Target, a transposase family protein from Turicibacter: MNLNVFFPENLMIQSIENNEHIILICLKSESKFNHCPLCGMKSHQVHSTYLRKPLDASILNKPVQLRIQAKKFFCLNPNCKRQIFTERFTGFLNAYRRLTIRLEEVFLQLSLSMSAEALSRFLFKLGYKRSGDALLDLLRRIDSTEKDIKNQSLTHIGVDDFSFRRGSTLERLFVI

Starting binder, a 67-residue minibinder: MSEERRRRAEKVLTLLLVIARRYLELIAAYLGMSEEEIKEFYKESEEEFEELLEMFEEEMEEEEKKQ

Predicted starting complex, target first:
Amino acid sequence: MNLNVFFPENLMIQSIENNEHIILICLKSESKFNHCPLCGMKSHQVHSTYLRKPLDASILNKPVQLRIQAKKFFCLNPNCKRQIFTERFTGFLNAYRRLTIRLEEVFLQLSLSMSAEALSRFLFKLGYKRSGDALLDLLRRIDSTEKDIKNQSLTHIGVDDFSFRRGSTLERLFVI
Amino acid sequence: MSEERRRRAEKVLTLLLVIARRYLELIAAYLGMSEEEIKEFYKESEEEFEELLEMFEEEMEEEEKKQ
Repeated sequence: MNLNVFFPENLMIQSIENNEHIILICLKSESKFNHCPLCGMKSHQVHSTYLRKPLDASILNKPVQLRIQAKKFFCLNPNCKRQIFTERFTGFLNAYRRLTIRLEEVFLQLSLSMSAEALSRFLFKLGYKRSGDALLDLLRRIDSTEKDIKNQSLTHIGVDDFSFRRGSTLERLFVI
Repeated sequence: MSEERRRRAEKVLTLLLVIARRYLELIAAYLGMSEEEIKEFYKESEEEFEELLEMFEEEMEEEEKKQ
């Protein structure tokens, strides 16, 4: 299995702890540069490091907590108002978010199929404790930055009822 | 509940399982798990996925009754 495909290639696994109720994965940024989010200028000057703790998609009922040692860079553009910026993980983790993009997509797509209360009960079984009101607030924040998240990640037409029949679904997915 | 909504929800559940499979493989490789340990982990995951499917069906049926 190619581990770099699962995480951004500049994030290196430092440790994995398989605890009874949660999986902890520590990642460290090996980025040598990043681009200022305001002016776009490349920077290789590290200001400091900081810790990001997003949740990622669970292993069924066991949530995965990431601990990412990420970098802050100086903006090197003298004409830019930004002096220091946090490293961006485009396509994986948005700035200031507590969920990875793939987990946000899961929450948002499920919310299109069930009420917030039903989703809250379902996510609790996956290890994500959220009240219906807290879930609605989270979904509003996710939706405000994901304008084109209709069904783009799930546009594939499959055999719906067959795909979720007991036994056959698990056998197909876990055998491969 | 419309067939479109159920189909969308089932695709998302399939995605969750695919991601869980990828995580299992990553953890097994990193920790050097034996074949027996991997097999037991998969067995536990199958049992809990069956519970998720039952709960999913119950929630979708409740949503249909609200129609």

The binder starts with two helices against a largely nonpolar site. Helix 1 runs from the target's helical V106, L110 and S113 to its strand residues I13, I16 and I59. Helix 2 meets target F122, K125 and the loop at M114 and S115. All structures and binding outcomes here are predictions, untested by experiment.

Each variant alters the incumbent, the best binder so far. Residues are the binder's unless marked as the target's.

## Variant 1

Does the K11G, R21N, Y23V variant hold the target more tightly?

Result: Seemingly not; its predicted grip loosens drastically, and no reliable pose emerges. In the incumbent, Y23 on helix 1 nestles among target F6, F7, I25, I59 and V64 and hydrogen-bonds to target D56. Valine lacks both the reach and the hydroxyl, a plausible cause, though glycine may also destabilize the helix and N21 may miss R21's bond to the target L173 backbone.

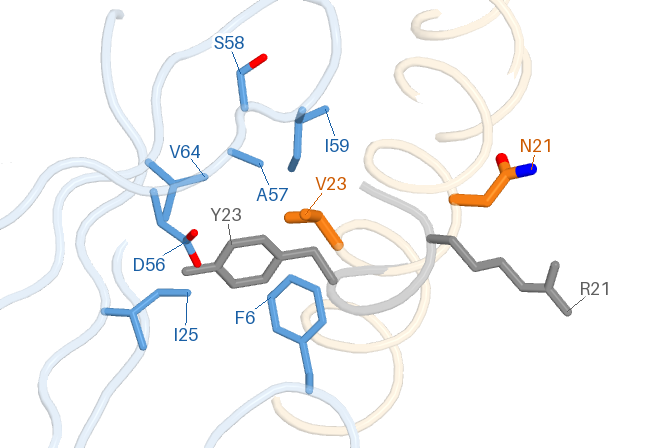
Y23V and R21N with target F6, D56 and I59, showing old side chains in gray, new ones in orange and target residues in blue. Each close-up shows one of several predicted models, with close polar atoms joined by dashes; the text goes by what most predictions agree on, which may be fewer bonds.

## Variant 2

Are L16A and L53K likely to hurt the interaction?

Result: Yes, they likely hurt it badly, leaving the binder's placement uncertain. L16 on helix 1 rests on target V106, and L53 on helix 2 lies against target F164 and R166. Alanine removes nonpolar bulk, while lysine would bring a positive charge near an arginine. Either could be responsible.

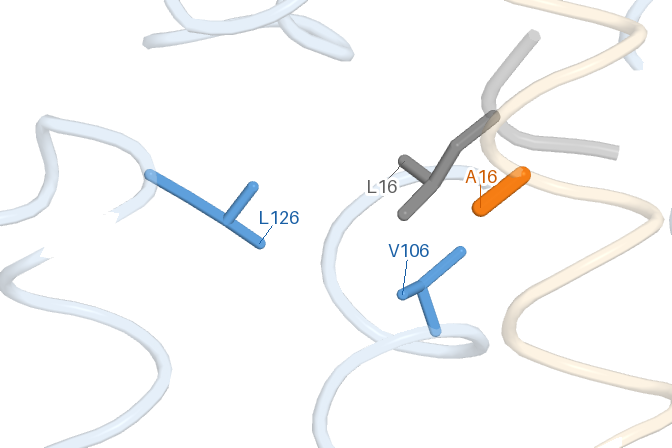
L16A with target V106 and L126.

## Variant 3

Tighter or looser binding after E10S and L53I?

Result: Neither, really, as modelled, so the incumbent stays. S10 on helix 1 only grazes target F164, which E10 leans on, and I53 loses steady contact with target F164 and R166. The salt bridge from E50 to target R166 also goes, suggesting that these contacts contribute little.

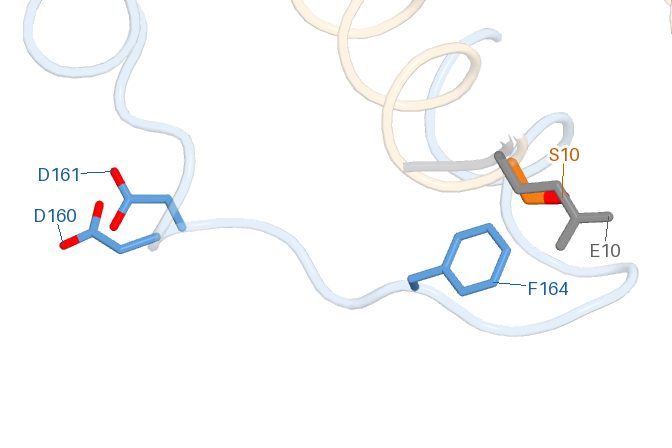
E10S with target D160, D161 and F164.

## Variant 4

How does the R8L, S45D, E63L variant compare with the incumbent in affinity?

Result: It falls short in predicted affinity. Position 8 on helix 1 lets go of target L112, position 45 on helix 2 leaves target F174, and the binder shifts. Further along helix 2, leucine cannot reproduce E63's hydrogen bonds to target S115. All three changes shed contacts, so none can be singled out.

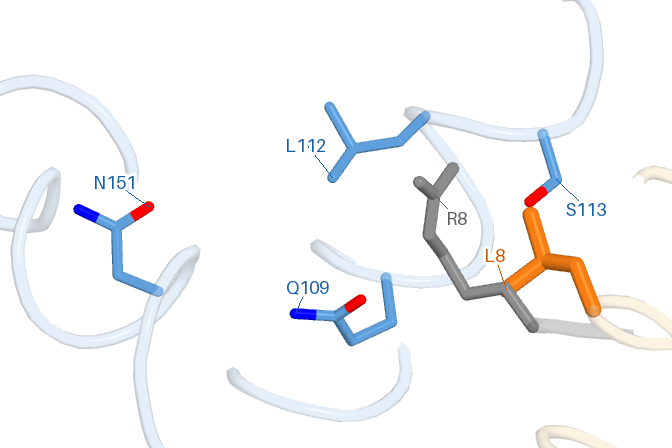
R8L with target Q109, L112 and S113.

## Variant 5

Do R22F and F56Y strengthen, weaken or preserve binding?

Result: They weaken it greatly, by this estimate, and no dependable complex forms. R22 on helix 1 lies against target F6, while F56 on helix 2 meets target M114 and F122. An added hydroxyl may be unwelcome among those nonpolar neighbors, or a rigid ring may fit poorly where the flexible arginine sits.

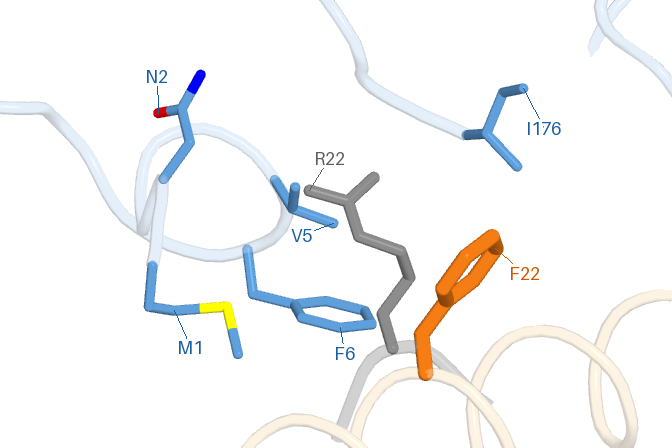
R22F with target V5, F6 and I176.

## Variant 6

Does the L53F, E59D variant hold on more tightly?

Result: Seemingly not; its predicted grip stays similar, and neither change is kept. F53 touches target F164 and R166 just as leucine does. On helix 2, the shorter D59 trades a salt bridge with target R121 for hydrogen bonds to target S115. Gains and losses, here and elsewhere, may cancel.

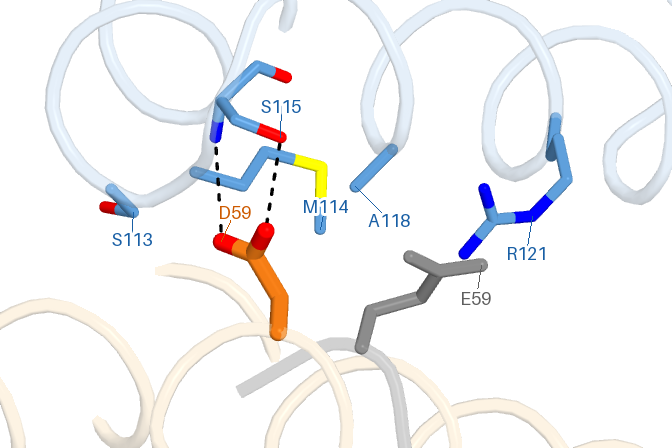
E59D with target S115, A118 and R121.

## Variant 7

Are V12A and E50D likely to hurt the interaction?

Result: No, they are predicted to help, and both enter the incumbent. A12 on helix 1 still touches target V106 and L110, while L15, L16 and I19 gain contacts with target V106, L126 and R102, respectively. The smaller side chain may let the helix settle closer. D50 on helix 2 gives up glutamate's contacts, including the salt bridge to target R166, and its own effect is unknown.

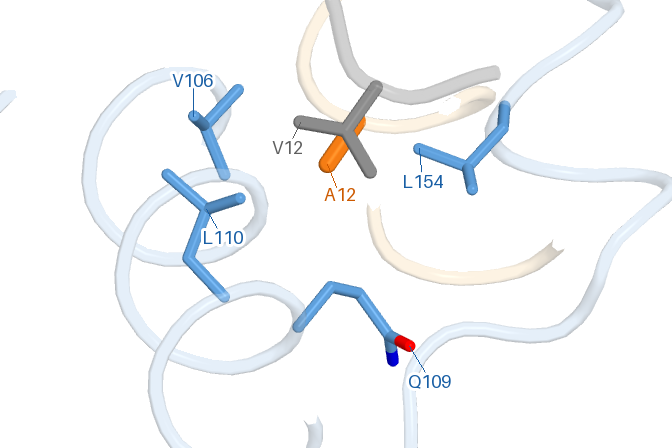
V12A with target V106, Q109 and L110.

## Variant 8

Tighter or looser binding after M33Y and M55E?

Result: Much looser, as modelled. M55 on helix 2 lies across target R121, F122 and K125, whereas E55 keeps only the lysine. A carboxylate probably makes a poor cover for an aromatic ring, even with positive charges nearby. In the binder's loop, Y33 adds a hydrogen bond to target N18, but it could still share in the loss.

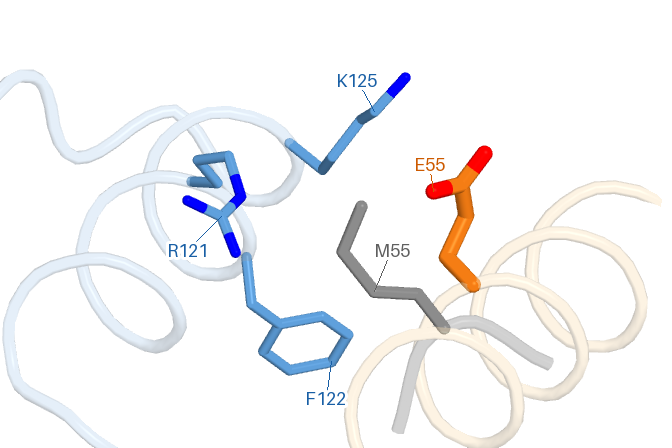
M55E with target R121, F122 and K125.

## Variant 9

How does the R22K, E48D variant compare with the incumbent in affinity?

Result: It is predicted to match the incumbent closely and is not adopted. K22 rests on target F6 as arginine does, but drops a hydrogen bond to the target I157 backbone. D48 on helix 2 turns a glancing contact with target N61 into a hydrogen bond. Both changes preserve charge, and the trade appears even.

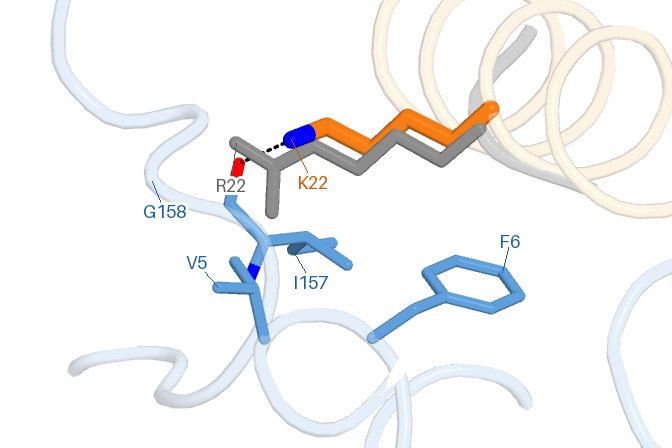
R22K with target F6 and I157.

## Variant 10

Do R21M and F49Y strengthen, weaken or preserve binding?

Result: They preserve it, by this estimate, and the incumbent stands. M21 stays against target L173 without arginine's hydrogen bond, so that bond looks dispensable. Y49 on helix 2 keeps its ring on target L60 and also reaches target T169, suggesting room for a hydroxyl.

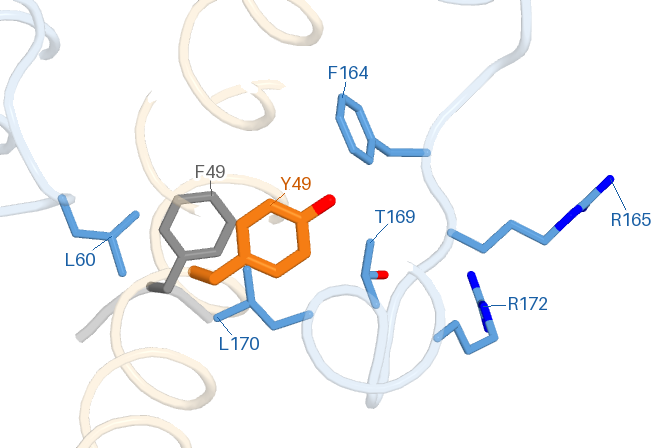
F49Y with target L60 and T169.

## Variant 11

Does the L26I, F41Y, E44L variant hold the target more tightly?

Result: Seemingly yes; predicted binding improves, and all three changes carry forward. Two previously unengaged positions on helix 2 join the interface: Y41 meets target N18 with a backbone hydrogen bond, and L44 lies against target I23 and K62. On helix 1, I26 keeps target L3 and F6 but loses target F7 and I13. The wider reach of helix 2, with a nonpolar leucine replacing a charge, may outweigh that loss.

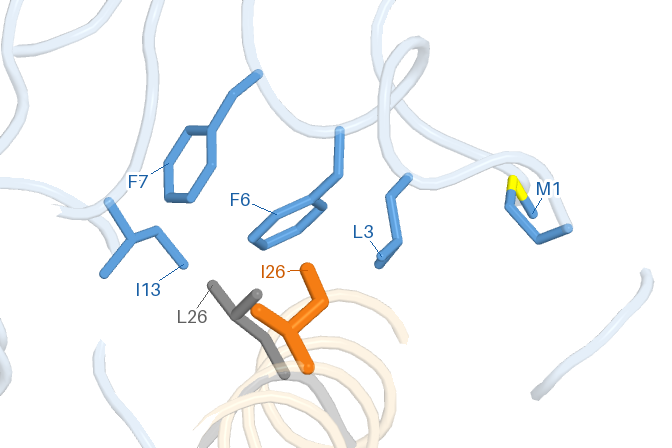
L26I with target L3, F6, F7 and I13.

## Variant 12

Are R21E, I27V and S45N likely to hurt the interaction?

Result: Yes, they are expected to hurt it. Local differences explain little: E21 brushes target T169, V27 on helix 1 retains target I16, and N45 swaps a backbone hydrogen bond with target N61 for contact with target L60. However, the binder moves, and Y41 and Y42 lose target N18. New salt bridges to target K125 apparently do not compensate.

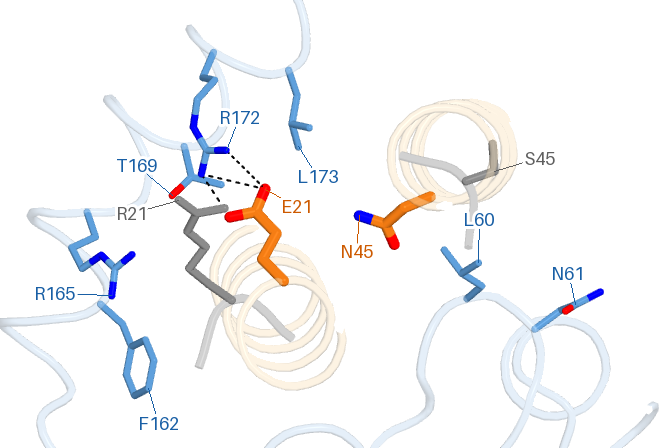
R21E and S45N with target L60, N61 and T169.

## Variant 13

Tighter or looser binding after A9M and E59D?

Result: Tighter, as modelled, and both changes join the incumbent. D59 again exchanges the target R121 salt bridge for hydrogen bonds to the backbone and side chain of target S115. M9 on helix 1, like alanine, only skims target S113. The binder repositions, and Y23 gains a hydrogen bond to target R102. Since E59D brings no net gain alongside L53F in variant 6, the benefit may depend on M9 or on the other differences between these designs.

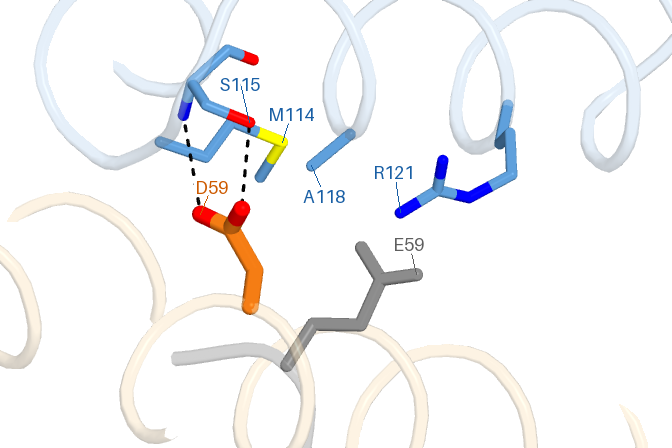
E59D with target M114, S115, A118 and R121.

## Variant 14

How does the A12V, Y30V variant compare with the incumbent in affinity?

Result: It falls far short in predicted affinity, with no trustworthy placement. Y30, near the end of helix 1, covers target I13, S15 and I16 and hydrogen-bonds to the target Q14 backbone. Valine is probably too short to span that strand. Restoring bulk at position 12, against target L110, may add to the damage.

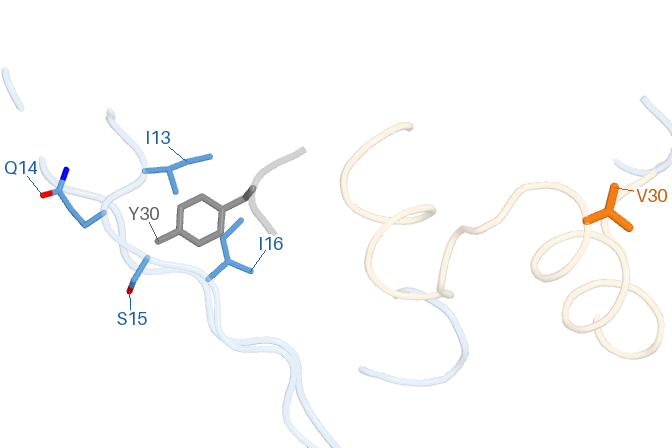
Y30V, overlaid on the incumbent's pose, with target I13, Q14, S15 and I16.

## Variant 15

Do A12V, A29E and M33Y strengthen, weaken or preserve binding?

Result: They weaken it, by this estimate. V12 touches target Q109 as well as L110, but neighboring K11 loses its contact with target Q109 and its salt bridge to target E105. Valine may be nudging the helix out of place. E29 on helix 1 makes no lasting contact and Y33 again bonds to target N18, though neither can be cleared of a role.

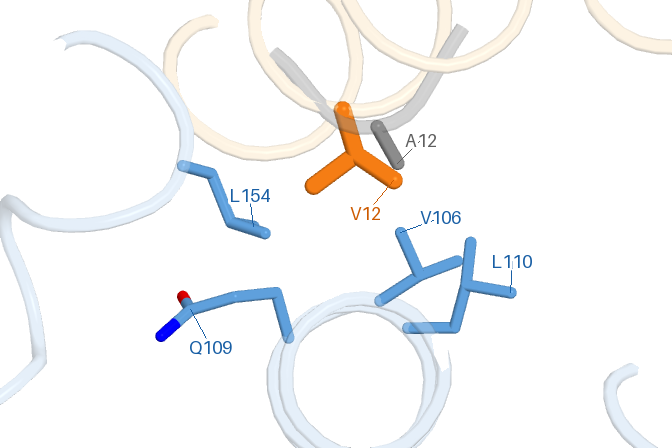
A12V with target V106, Q109 and L110.

## Variant 16

Does the A12V, I19Y variant hold on more tightly?

Result: Seemingly not; its predicted grip loosens sharply, and its position cannot be resolved. I19, midway along helix 1, fits among target F6, A57, R102 and I157, where tyrosine may be too large. Variant 15 also carries A12V yet keeps a defined pose, which casts suspicion on I19Y without isolating it.

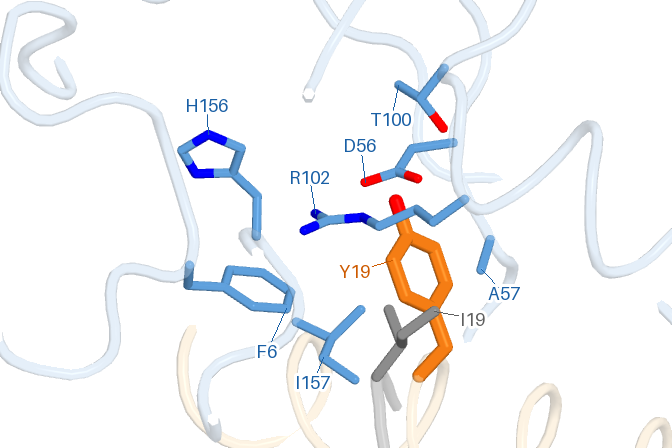
I19Y, overlaid on the incumbent's pose, with target F6, A57, R102 and I157.

## The final design

The best design is variant 13, which carries A9M, V12A, L26I, F41Y, E44L, E50D and E59D. It is predicted to bind far better than the starting binder, with a confidently modelled interface.

Final sequence: MSEERRRRMEKALTLLLVIARRYLEIIAAYLGMSEEEIKEYYKLSEEEFDELLEMFEEDMEEEEKKQ

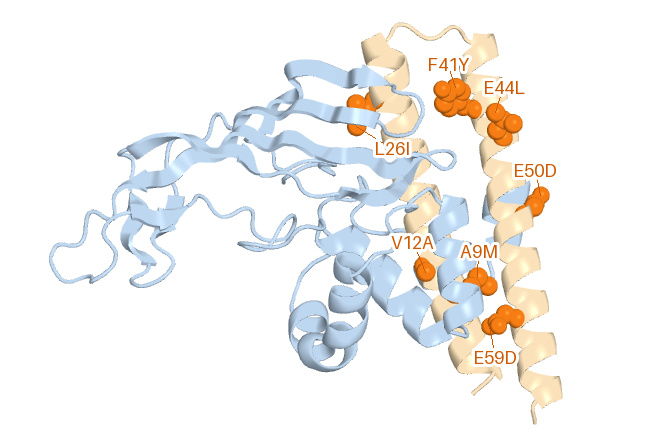
The final complex, with the target in pale blue, the binder in pale orange and side chains that differ from the start as orange spheres.

## What the target wants

Because the changes come in groups, each preference is an inference. On helix 1, the predictions favor a small alanine at 12 against target L110, leucine at 16 by target V106, and isoleucine at 19. Tyrosines at 23 and 30 combine broad nonpolar contact with hydrogen bonds to the target's strands.

On helix 2, they favor Y41 and L44 against target L60, and nonpolar L52, M55 and F56 around target F122. Aspartate at 59 suits the target's S115 loop, at least in the final setting. Contacts with target R166 appear expendable.

The predictions argue against enlarging positions 12 or 19, shrinking the tyrosines at 23 or 30, and placing a charge at 55 or possibly a hydroxyl at 56.